Scientist: What is the target?

Colleague: Axonemal dynein light chain 1 from Endopterygota, a component of the motors that drive cilia and flagella.

Scientist: I have its sequence and that of a 64-residue minibinder.

Target: MARSTTIKDALKRWQEEHDGQDPVEAVDIHLQFRWPPIEKMDGTLGTLEVVGDTLEELWISYNLIDKLKGVESLRKLKVLYMANNSVRDWGELAKLQAISGTLEDLVFAGNPLVENLDETAYVREVTKRLPTLKKLDGVPMLTEEED

Starting binder: EDYYEQIIKVAKEHKEIFKESDKLKKLYKEFKKALDEGDDEEAEKVFEKLLKELRKAFRKNGLP

Folding the sequences together gives this model.
């Protein structure tokens, strides 16, 4: 039977894999391809809060995340790589607005939300919600207003 | 499962890392064989190993 995990449990296993390293010492954390896969970004007991003042990069592609509640705790996050997850609606992507002051680089390709959009529409819908984003899926964004 | 489909998609999109790793090629073949035979227990065991090797390969190559 397939199982899933929370980001809290994934970070605990990350710590075990890094010789007990305290996550607050990490600037970047790599959680791609977790088994069991991560289903939720939020953690019971405020797990994201633990790294919220230090983490600048979160690499969490190839999981089953469908909701971004909890991402607002990552107050220093500059890079979020979450390709090929399960995000299905724009309301969830809009939650990244809470960290738009620091978020610069997003990889989001391969989520169901974008499957029915051509590239131009995809970029437009992301830019509308995250106008300060500098890079999307490896491509620099053009955020100039039209004259 | 949705996660199996994601990893099959990864194989199609990232043939270059599979070309460079005999271990990834072997595990992918074993995974596909277990799926084709309907051996769900074997498919899951091989899948977990495949994910561990994909993590290593993506880290080595700096892939998001």
């Amino acid at each position: 039977m397939a199982r899933s995990t929370t980001i809290k449990d994934a970070l605990k296993r990350w710590q075990e894999e890094h010789d007990g390293q305290d996550p607050v010492e990490a600037v970047d954390i790599h959680l791609q391809f977790r088994w069991p896969p991560i289903e939720k970004m939020d953690g019971t007991l405020g797990t994201l809060e633990v790294v919220g003042d230090t983490l600048e990069e979160l690499w969490i592609s190839y999981n089953l995340i469908d909701k971004l509640k909890g991402v607002e705790s990552l107050r220093k996050l500059k890079v979020l790589y979450m390709a090929n997850n399960s995000v299905r609606d724009w309301g969830e992507l809009a939650k990244l607005q809470a960290i738009s002051g620091t978020l610069e680089d997003l990889v989001f390709a391969g989520n169901p939300l974008v499957e029915n959009l051509d590239e131009t529409a995809y970029v437009r819908e992301v830019t509308k919600r995250l106008p300060t984003l500098k890079k999307l899926d490896g491509v620099p964004m053009l955020t100039e207003e039209e004259d | 499962e949705d996660y199996y489909e994601q990893i099959i998609k990864v194989a199609k999109e990232h043939k270059e890392i599979f070309k460079e790793s005999d271990k990834l090629k072997k595990l992918y073949k074993e995974f596909k064989k277990a799926l084709d035979e309907g051996d769900d227990e074997e498919a899951e065991k091989v899948f977990e190993k495949l994910l561990k090797e994909l993590r290593k390969a993506f880290r080595k190559n700096g892939l998001p």

Where do they meet?

Colleague: The binder's first and fourth helices and its tail lie against target loops bearing Phe33, Trp35 and Tyr62, and against nearby strands. All structures and outcomes here come from prediction, not experiment.

Scientist: What does swapping the binder's Phe58 to Ala do? It sits in helix four, against the target's Phe33 and Tyr62.

Colleague: The design ranks far lower than the start, our baseline, and has no reliable docked pose. A methyl group probably cannot fill the space beside those rings.

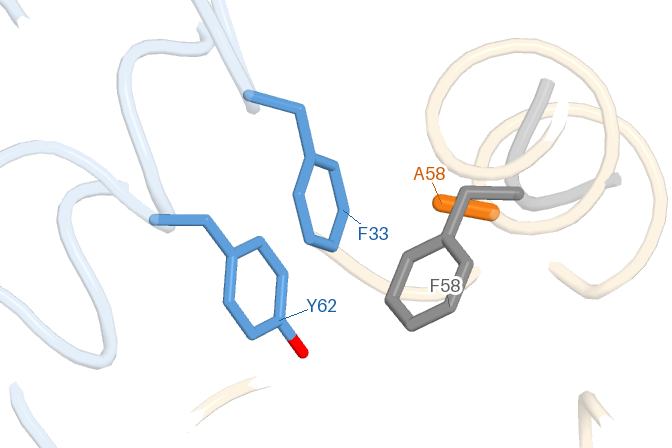
Phe58 to Ala near target Phe33 and Tyr62, with the old side chain gray, the new one orange and target residues blue. Throughout, dashed lines are the polar contacts of just the one model drawn; only those that persist from model to model count as bonds in the text.

Scientist: And His14 to Tyr, in a binder loop that grazes the target's Tyr62?

Colleague: The ranking is about level, so the baseline stays. Tyrosine makes the same marginal contact.

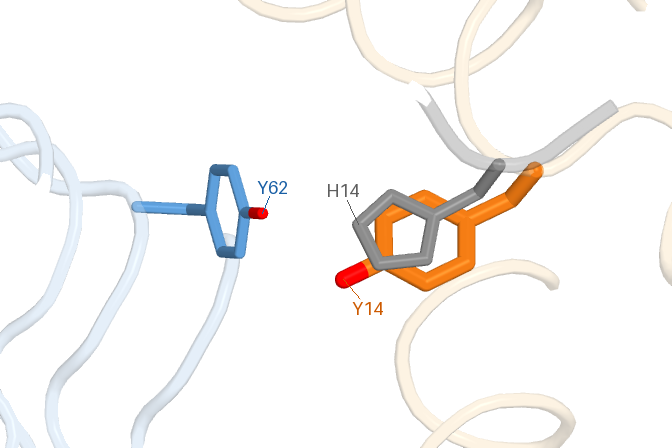
His14 to Tyr beside target Tyr62.

Scientist: Take Leu51 to Ile, Phe58 to Leu and Gly62 to Leu together. Leu51, in helix four, meets target Phe33 and Trp35, Phe58 meets Phe33 and Tyr62, and Gly62 in the tail brushes target Trp59.

Colleague: That ranks far lower, without a dependable pose. Losing the ring at 58 is a plausible cause, but the swaps cannot be separated.

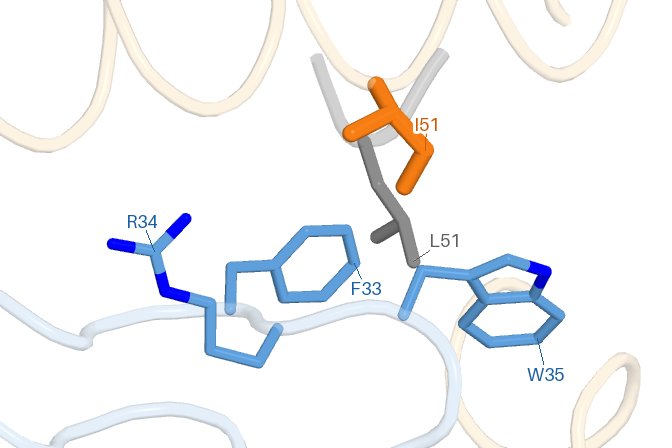
Leu51 to Ile near target Phe33, Arg34 and Trp35.

Scientist: What about Asp2 to Phe, Tyr3 to Val and Gly62 to Tyr? Asp2 and Gly62 only skim target Arg88 and Trp59, respectively. Tyr3, in helix one, hydrogen-bonds to the backbone of target Arg34 and Tyr62 and nestles among Trp35, Pro37, Tyr62, Asn63 and Leu64.

Colleague: It ranks far lower, and its placement is uncertain. Valine lacks tyrosine's reach and hydroxyl, which may matter, though the other swaps could contribute.

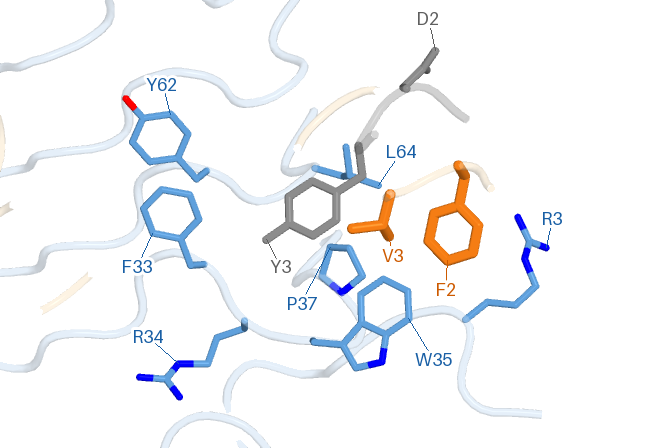
Tyr3 to Val and Asp2 to Phe, with target residues including Arg34, Trp35, Pro37 and Tyr62.

Scientist: Arg59 in helix four rests on the target's His30. Suppose it becomes Ile?

Colleague: The rank hardly moves, and the swap is not kept. Isoleucine also rests on His30, suggesting that this contact needs no charge. The binder's Arg55 gains a hydrogen bond to target Gln32's backbone, while Tyr3 loses target Leu64.

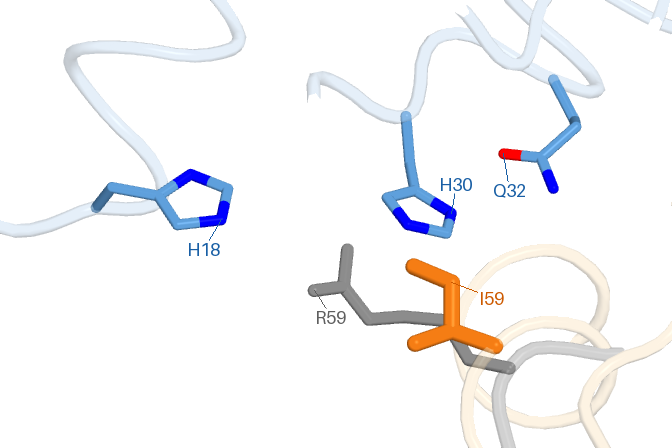
Arg59 to Ile near target His18, His30 and Gln32.

Scientist: How about Phe58 to Tyr, against target Phe33 and Tyr62?

Colleague: It ranks alongside the baseline, which stays. The ring preserves both contacts, and a new hydrogen bond to Tyr62 brings no evident benefit.

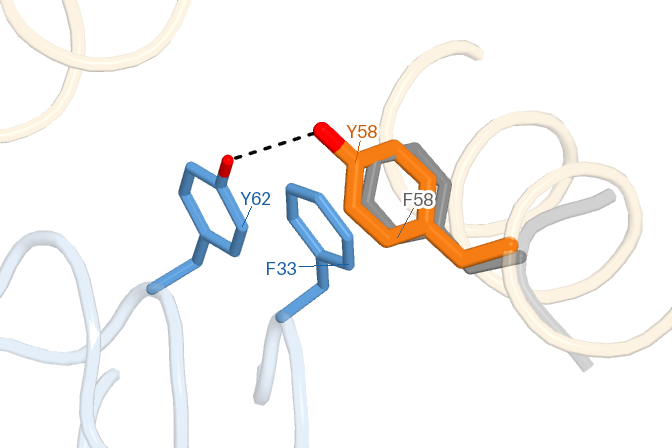
Phe58 to Tyr beside target Phe33 and Tyr62.

Scientist: And Phe58 to Ile, beside those same rings?

Colleague: That design ranks lower, with no trustworthy pose. Taken with alanine and tyrosine, it suggests that the spot suits a broad, flat ring and that hydrophobicity alone falls short.

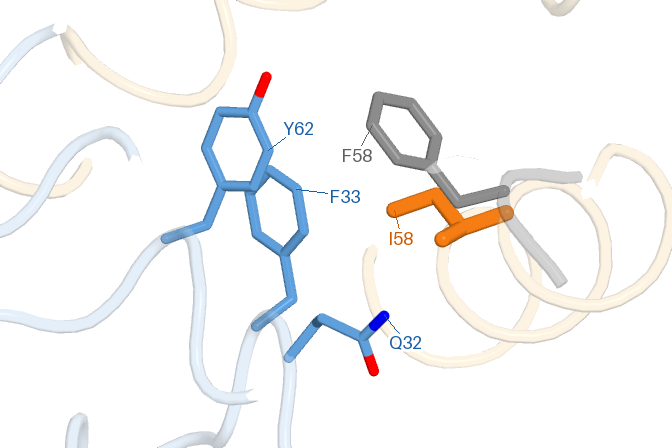
Phe58 to Ile near target Gln32, Phe33 and Tyr62.

Scientist: Ile7 in helix one leans on target Phe33. What happens with Asp?

Colleague: The design ranks far lower and finds no convincing pose. Burying a carboxylate against a nonpolar ring is probably costly, because it sheds water without gaining a partner.

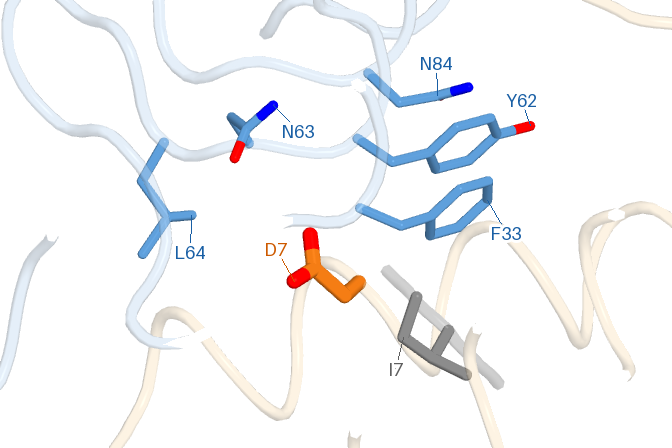
Ile7 to Asp, with target residues including Phe33 and Tyr62.

Scientist: Consider Gln6 to Met, Phe47 to Leu and Arg59 to Ile. Gln6, in helix one, hydrogen-bonds to target Asn63's backbone and touches Asn84. In helix four, Phe47 contacts target Trp35 and Arg59 contacts His30.

Colleague: This ranks higher, and all three swaps enter the baseline. Met6 gives up the hydrogen bond but lies against Tyr62 and Asn84, while Leu47 and Ile59 keep their predecessors' partners. Arg55 gains the bond to Gln32's backbone, and Tyr3 loses its Arg34 bond and Tyr62 packing. Methionine's flexible, nonpolar chain may suit the tyrosine ring, but no single swap can take the credit; Ile59 alone made little difference.

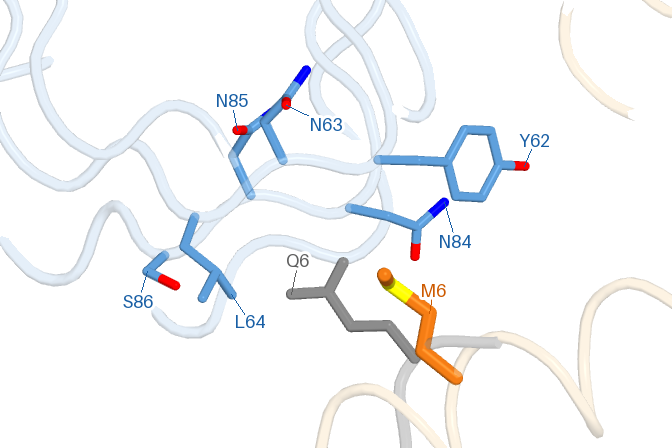
Gln6 to Met, with target residues including Tyr62, Asn63 and Asn84.

Scientist: From there, what of Leu51 to Pro, Ile59 to Leu and Leu63 to Ala? Leu51 contacts target Phe33 and Trp35, Ile59 contacts His30, and Leu63 in the tail brushes Gln32 and Trp59.

Colleague: The combination ranks lower. Pro51 keeps both partners, Leu59 shifts to target Trp59, and Ala63 grazes that residue. The binder's Lys9 gains a hydrogen bond to target Asn84, but Met6 loses Asn84, Ile7 loses Phe33, and Tyr3 loses its bond to Tyr62. Proline may distort helix four and unsettle helix one, though it is not isolated here.

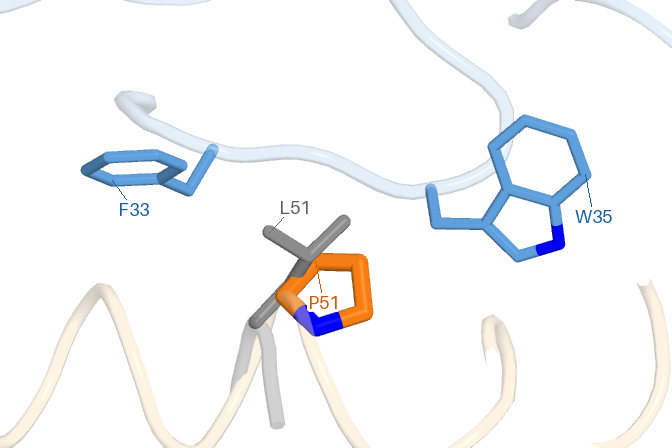
Leu51 to Pro beside target Phe33 and Trp35.

Scientist: What does His14 to Tyr do on this baseline, where the histidine still skims target Tyr62?

Colleague: Here it ranks higher and is carried forward. Tyr14 also just skims Tyr62, and Arg55 stops packing against target Gln32, so the contacts do not explain the gain. A swap's effect can apparently depend on the surrounding sequence.

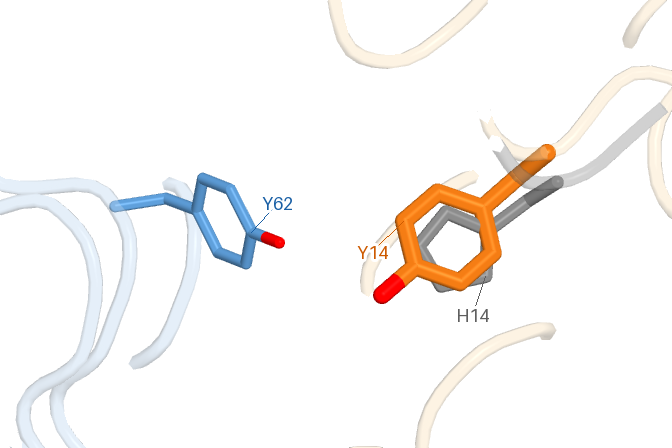
His14 to Tyr next to target Tyr62.

Scientist: And Pro64 to Leu? This terminal residue sits on target Tyr81 and Val107, and its backbone hydrogen-bonds to Gln32 and Ser61.

Colleague: It ranks far lower. Leucine retains only Val107, although Tyr3 picks up target Asn63 and Arg55 regains Gln32 packing. Proline's compact, rigid ring probably holds the tail where it can both pack and hydrogen-bond.

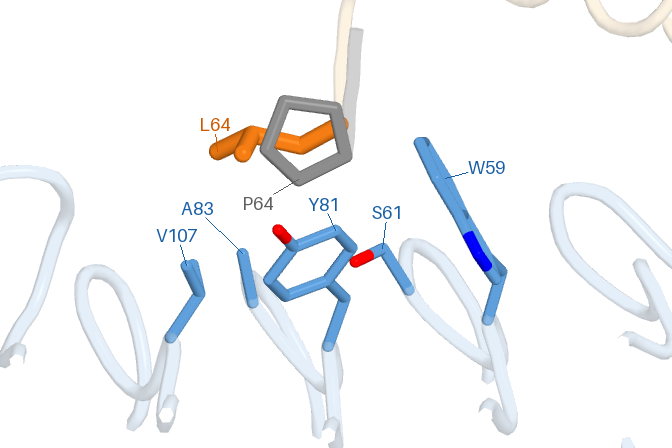
Pro64 to Leu, with target residues including Ser61, Tyr81 and Val107.

Scientist: Suppose we combine Met6 to Gln, Tyr14 to Phe and Ile59 to Arg. Met6 touches target Tyr62 and Asn84, Tyr14 grazes Tyr62, and Ile59 rests on His30.

Colleague: The result ranks lower. Gln6 touches Asn84 and bonds to its backbone but leaves Tyr62. Phe14 still grazes Tyr62, Arg59 scarcely reaches His30, and Arg55 trades its Gln32 hydrogen bond for packing. Reduced nonpolar contact could be responsible, but so could the missing hydroxyl at 14.

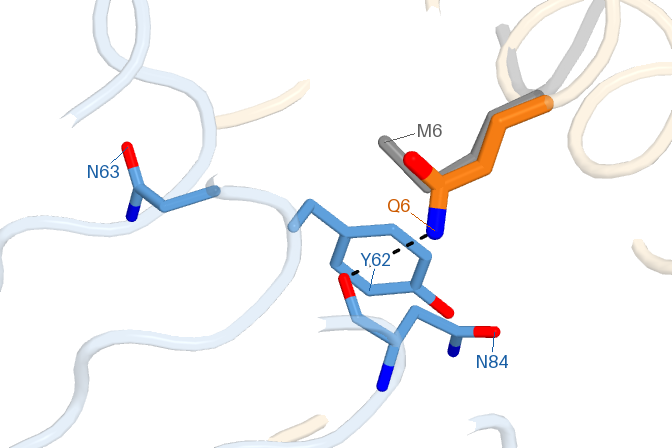
Met6 to Gln near target Tyr62, Asn63 and Asn84.

Scientist: What about Glu1 to Ser, at the binder's tip, which has no lasting target contact?

Colleague: It ranks higher and joins the baseline. Serine has no lasting contact either, so the interface offers no explanation. Serine often caps the start of a helix, but that is only a guess here.

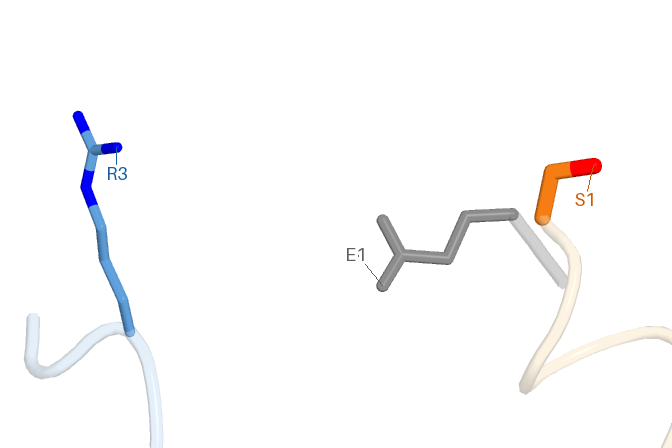
Glu1 to Ser near target Arg3.

Scientist: Now take Tyr14 to Phe, Glu44 to Ala and Leu54 to Gln. Tyr14 brushes target Tyr62. In helix four, Glu44 lies against and hydrogen-bonds to target Trp35, and Leu54 touches Phe33.

Colleague: That ranks far lower, with no reliable pose. Alanine cannot make the side-chain hydrogen bond, and glutamine brings a polar amide to Phe33. Either could hurt, as could Phe14.

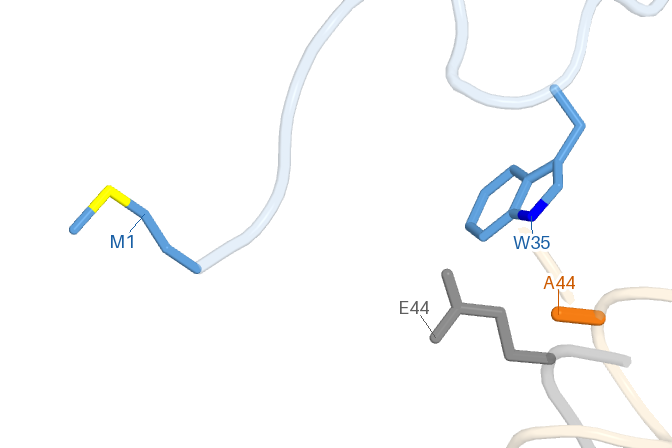
Glu44 to Ala near target Met1 and Trp35.

Scientist: And Lys32 to Arg, in the binder's third helix, with no steady target contact?

Colleague: The rank is essentially unchanged, so the baseline stands. Arginine keeps the charge and likewise stays clear of the target.

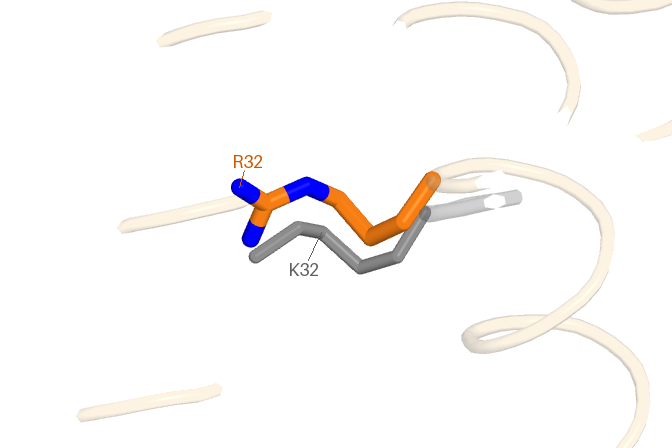
Lys32 to Arg, with no target residue close enough to draw.

Scientist: Lys29 in that helix is also off the interface. How does Asn fare?

Colleague: It ranks about the same and is not adopted. Asparagine makes no steady contact either, so this charge seems dispensable.

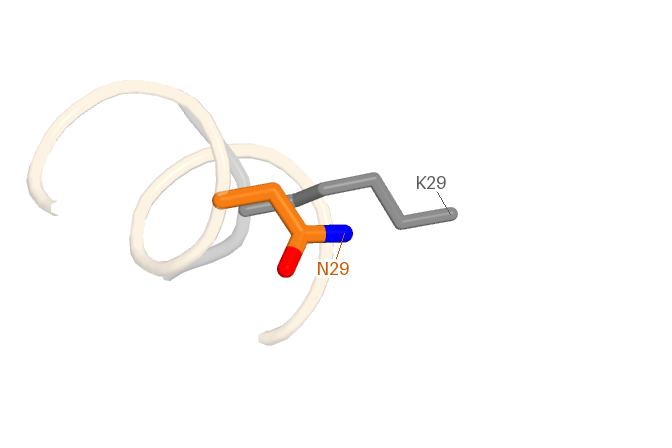
Lys29 to Asn, with no target residue near enough to show.

Scientist: What of Tyr14 to His, Leu54 to Lys and Pro64 to Phe? Tyr14 skims target Tyr62, Leu54 touches Phe33, and Pro64 sits on Tyr81 and Val107 with a backbone bond to Ser61.

Colleague: The design ranks far lower. Each new residue keeps those contacts, and Phe64 also reaches target Asp137 and Gly138. The binder's Tyr4 gains target Trp35, while Arg55 gains Gln32 packing but loses Arg34 contact and its bond to Phe33's backbone. A charge beside Phe33, a looser tail or the loss of Tyr14 might each outweigh the added contacts.

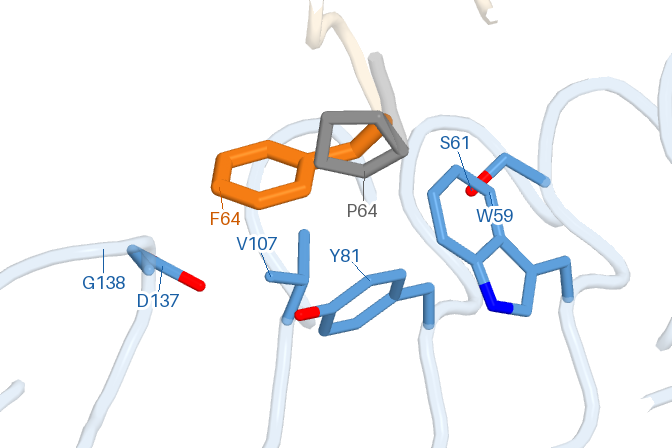
Pro64 to Phe, with target residues including Tyr81, Val107, Asp137 and Gly138.

Scientist: Which design comes out best overall?

Colleague: The one carrying Glu1 to Ser, Gln6 to Met, His14 to Tyr, Phe47 to Leu and Arg59 to Ile. It ranks far higher than the start and has a confidently predicted interface, though real binding is unknown.

Its sequence is: SDYYEMIIKVAKEYKEIFKESDKLKKLYKEFKKALDEGDDEEAEKVLEKLLKELRKAFIKNGLP

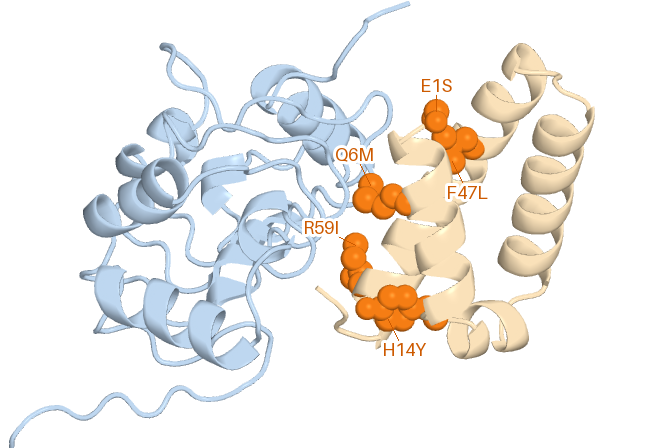
The final complex, with the target pale blue, the binder pale orange and side chains that differ from the start as orange spheres.

Scientist: So what does this target want from a binder?

Colleague: The predictions favor nonpolar cover for its Phe33, Trp35 and Tyr62. On the binder, the clearest preferences are an aromatic ring at 58, a nonpolar side chain such as Ile at 7, and proline at 64 against target Tyr81 and Val107.

Less firmly, they favor Tyr3 reaching among target Trp35, Pro37 and Tyr62, Met6 on Tyr62, leucines at 47, 51 and 54, and Ile59 on His30. The modelled polar anchors are Glu44, bonded to target Trp35, and Arg55, which bonds to the target backbone and forms a salt bridge with Glu17. Ser1 and Tyr14 help in this background for unclear reasons.

The predictions argue against a small or branched residue at 58, a charge at 7 and leucine at 64. Combined swaps also suggest avoiding polar residues at 54 and proline within helix four.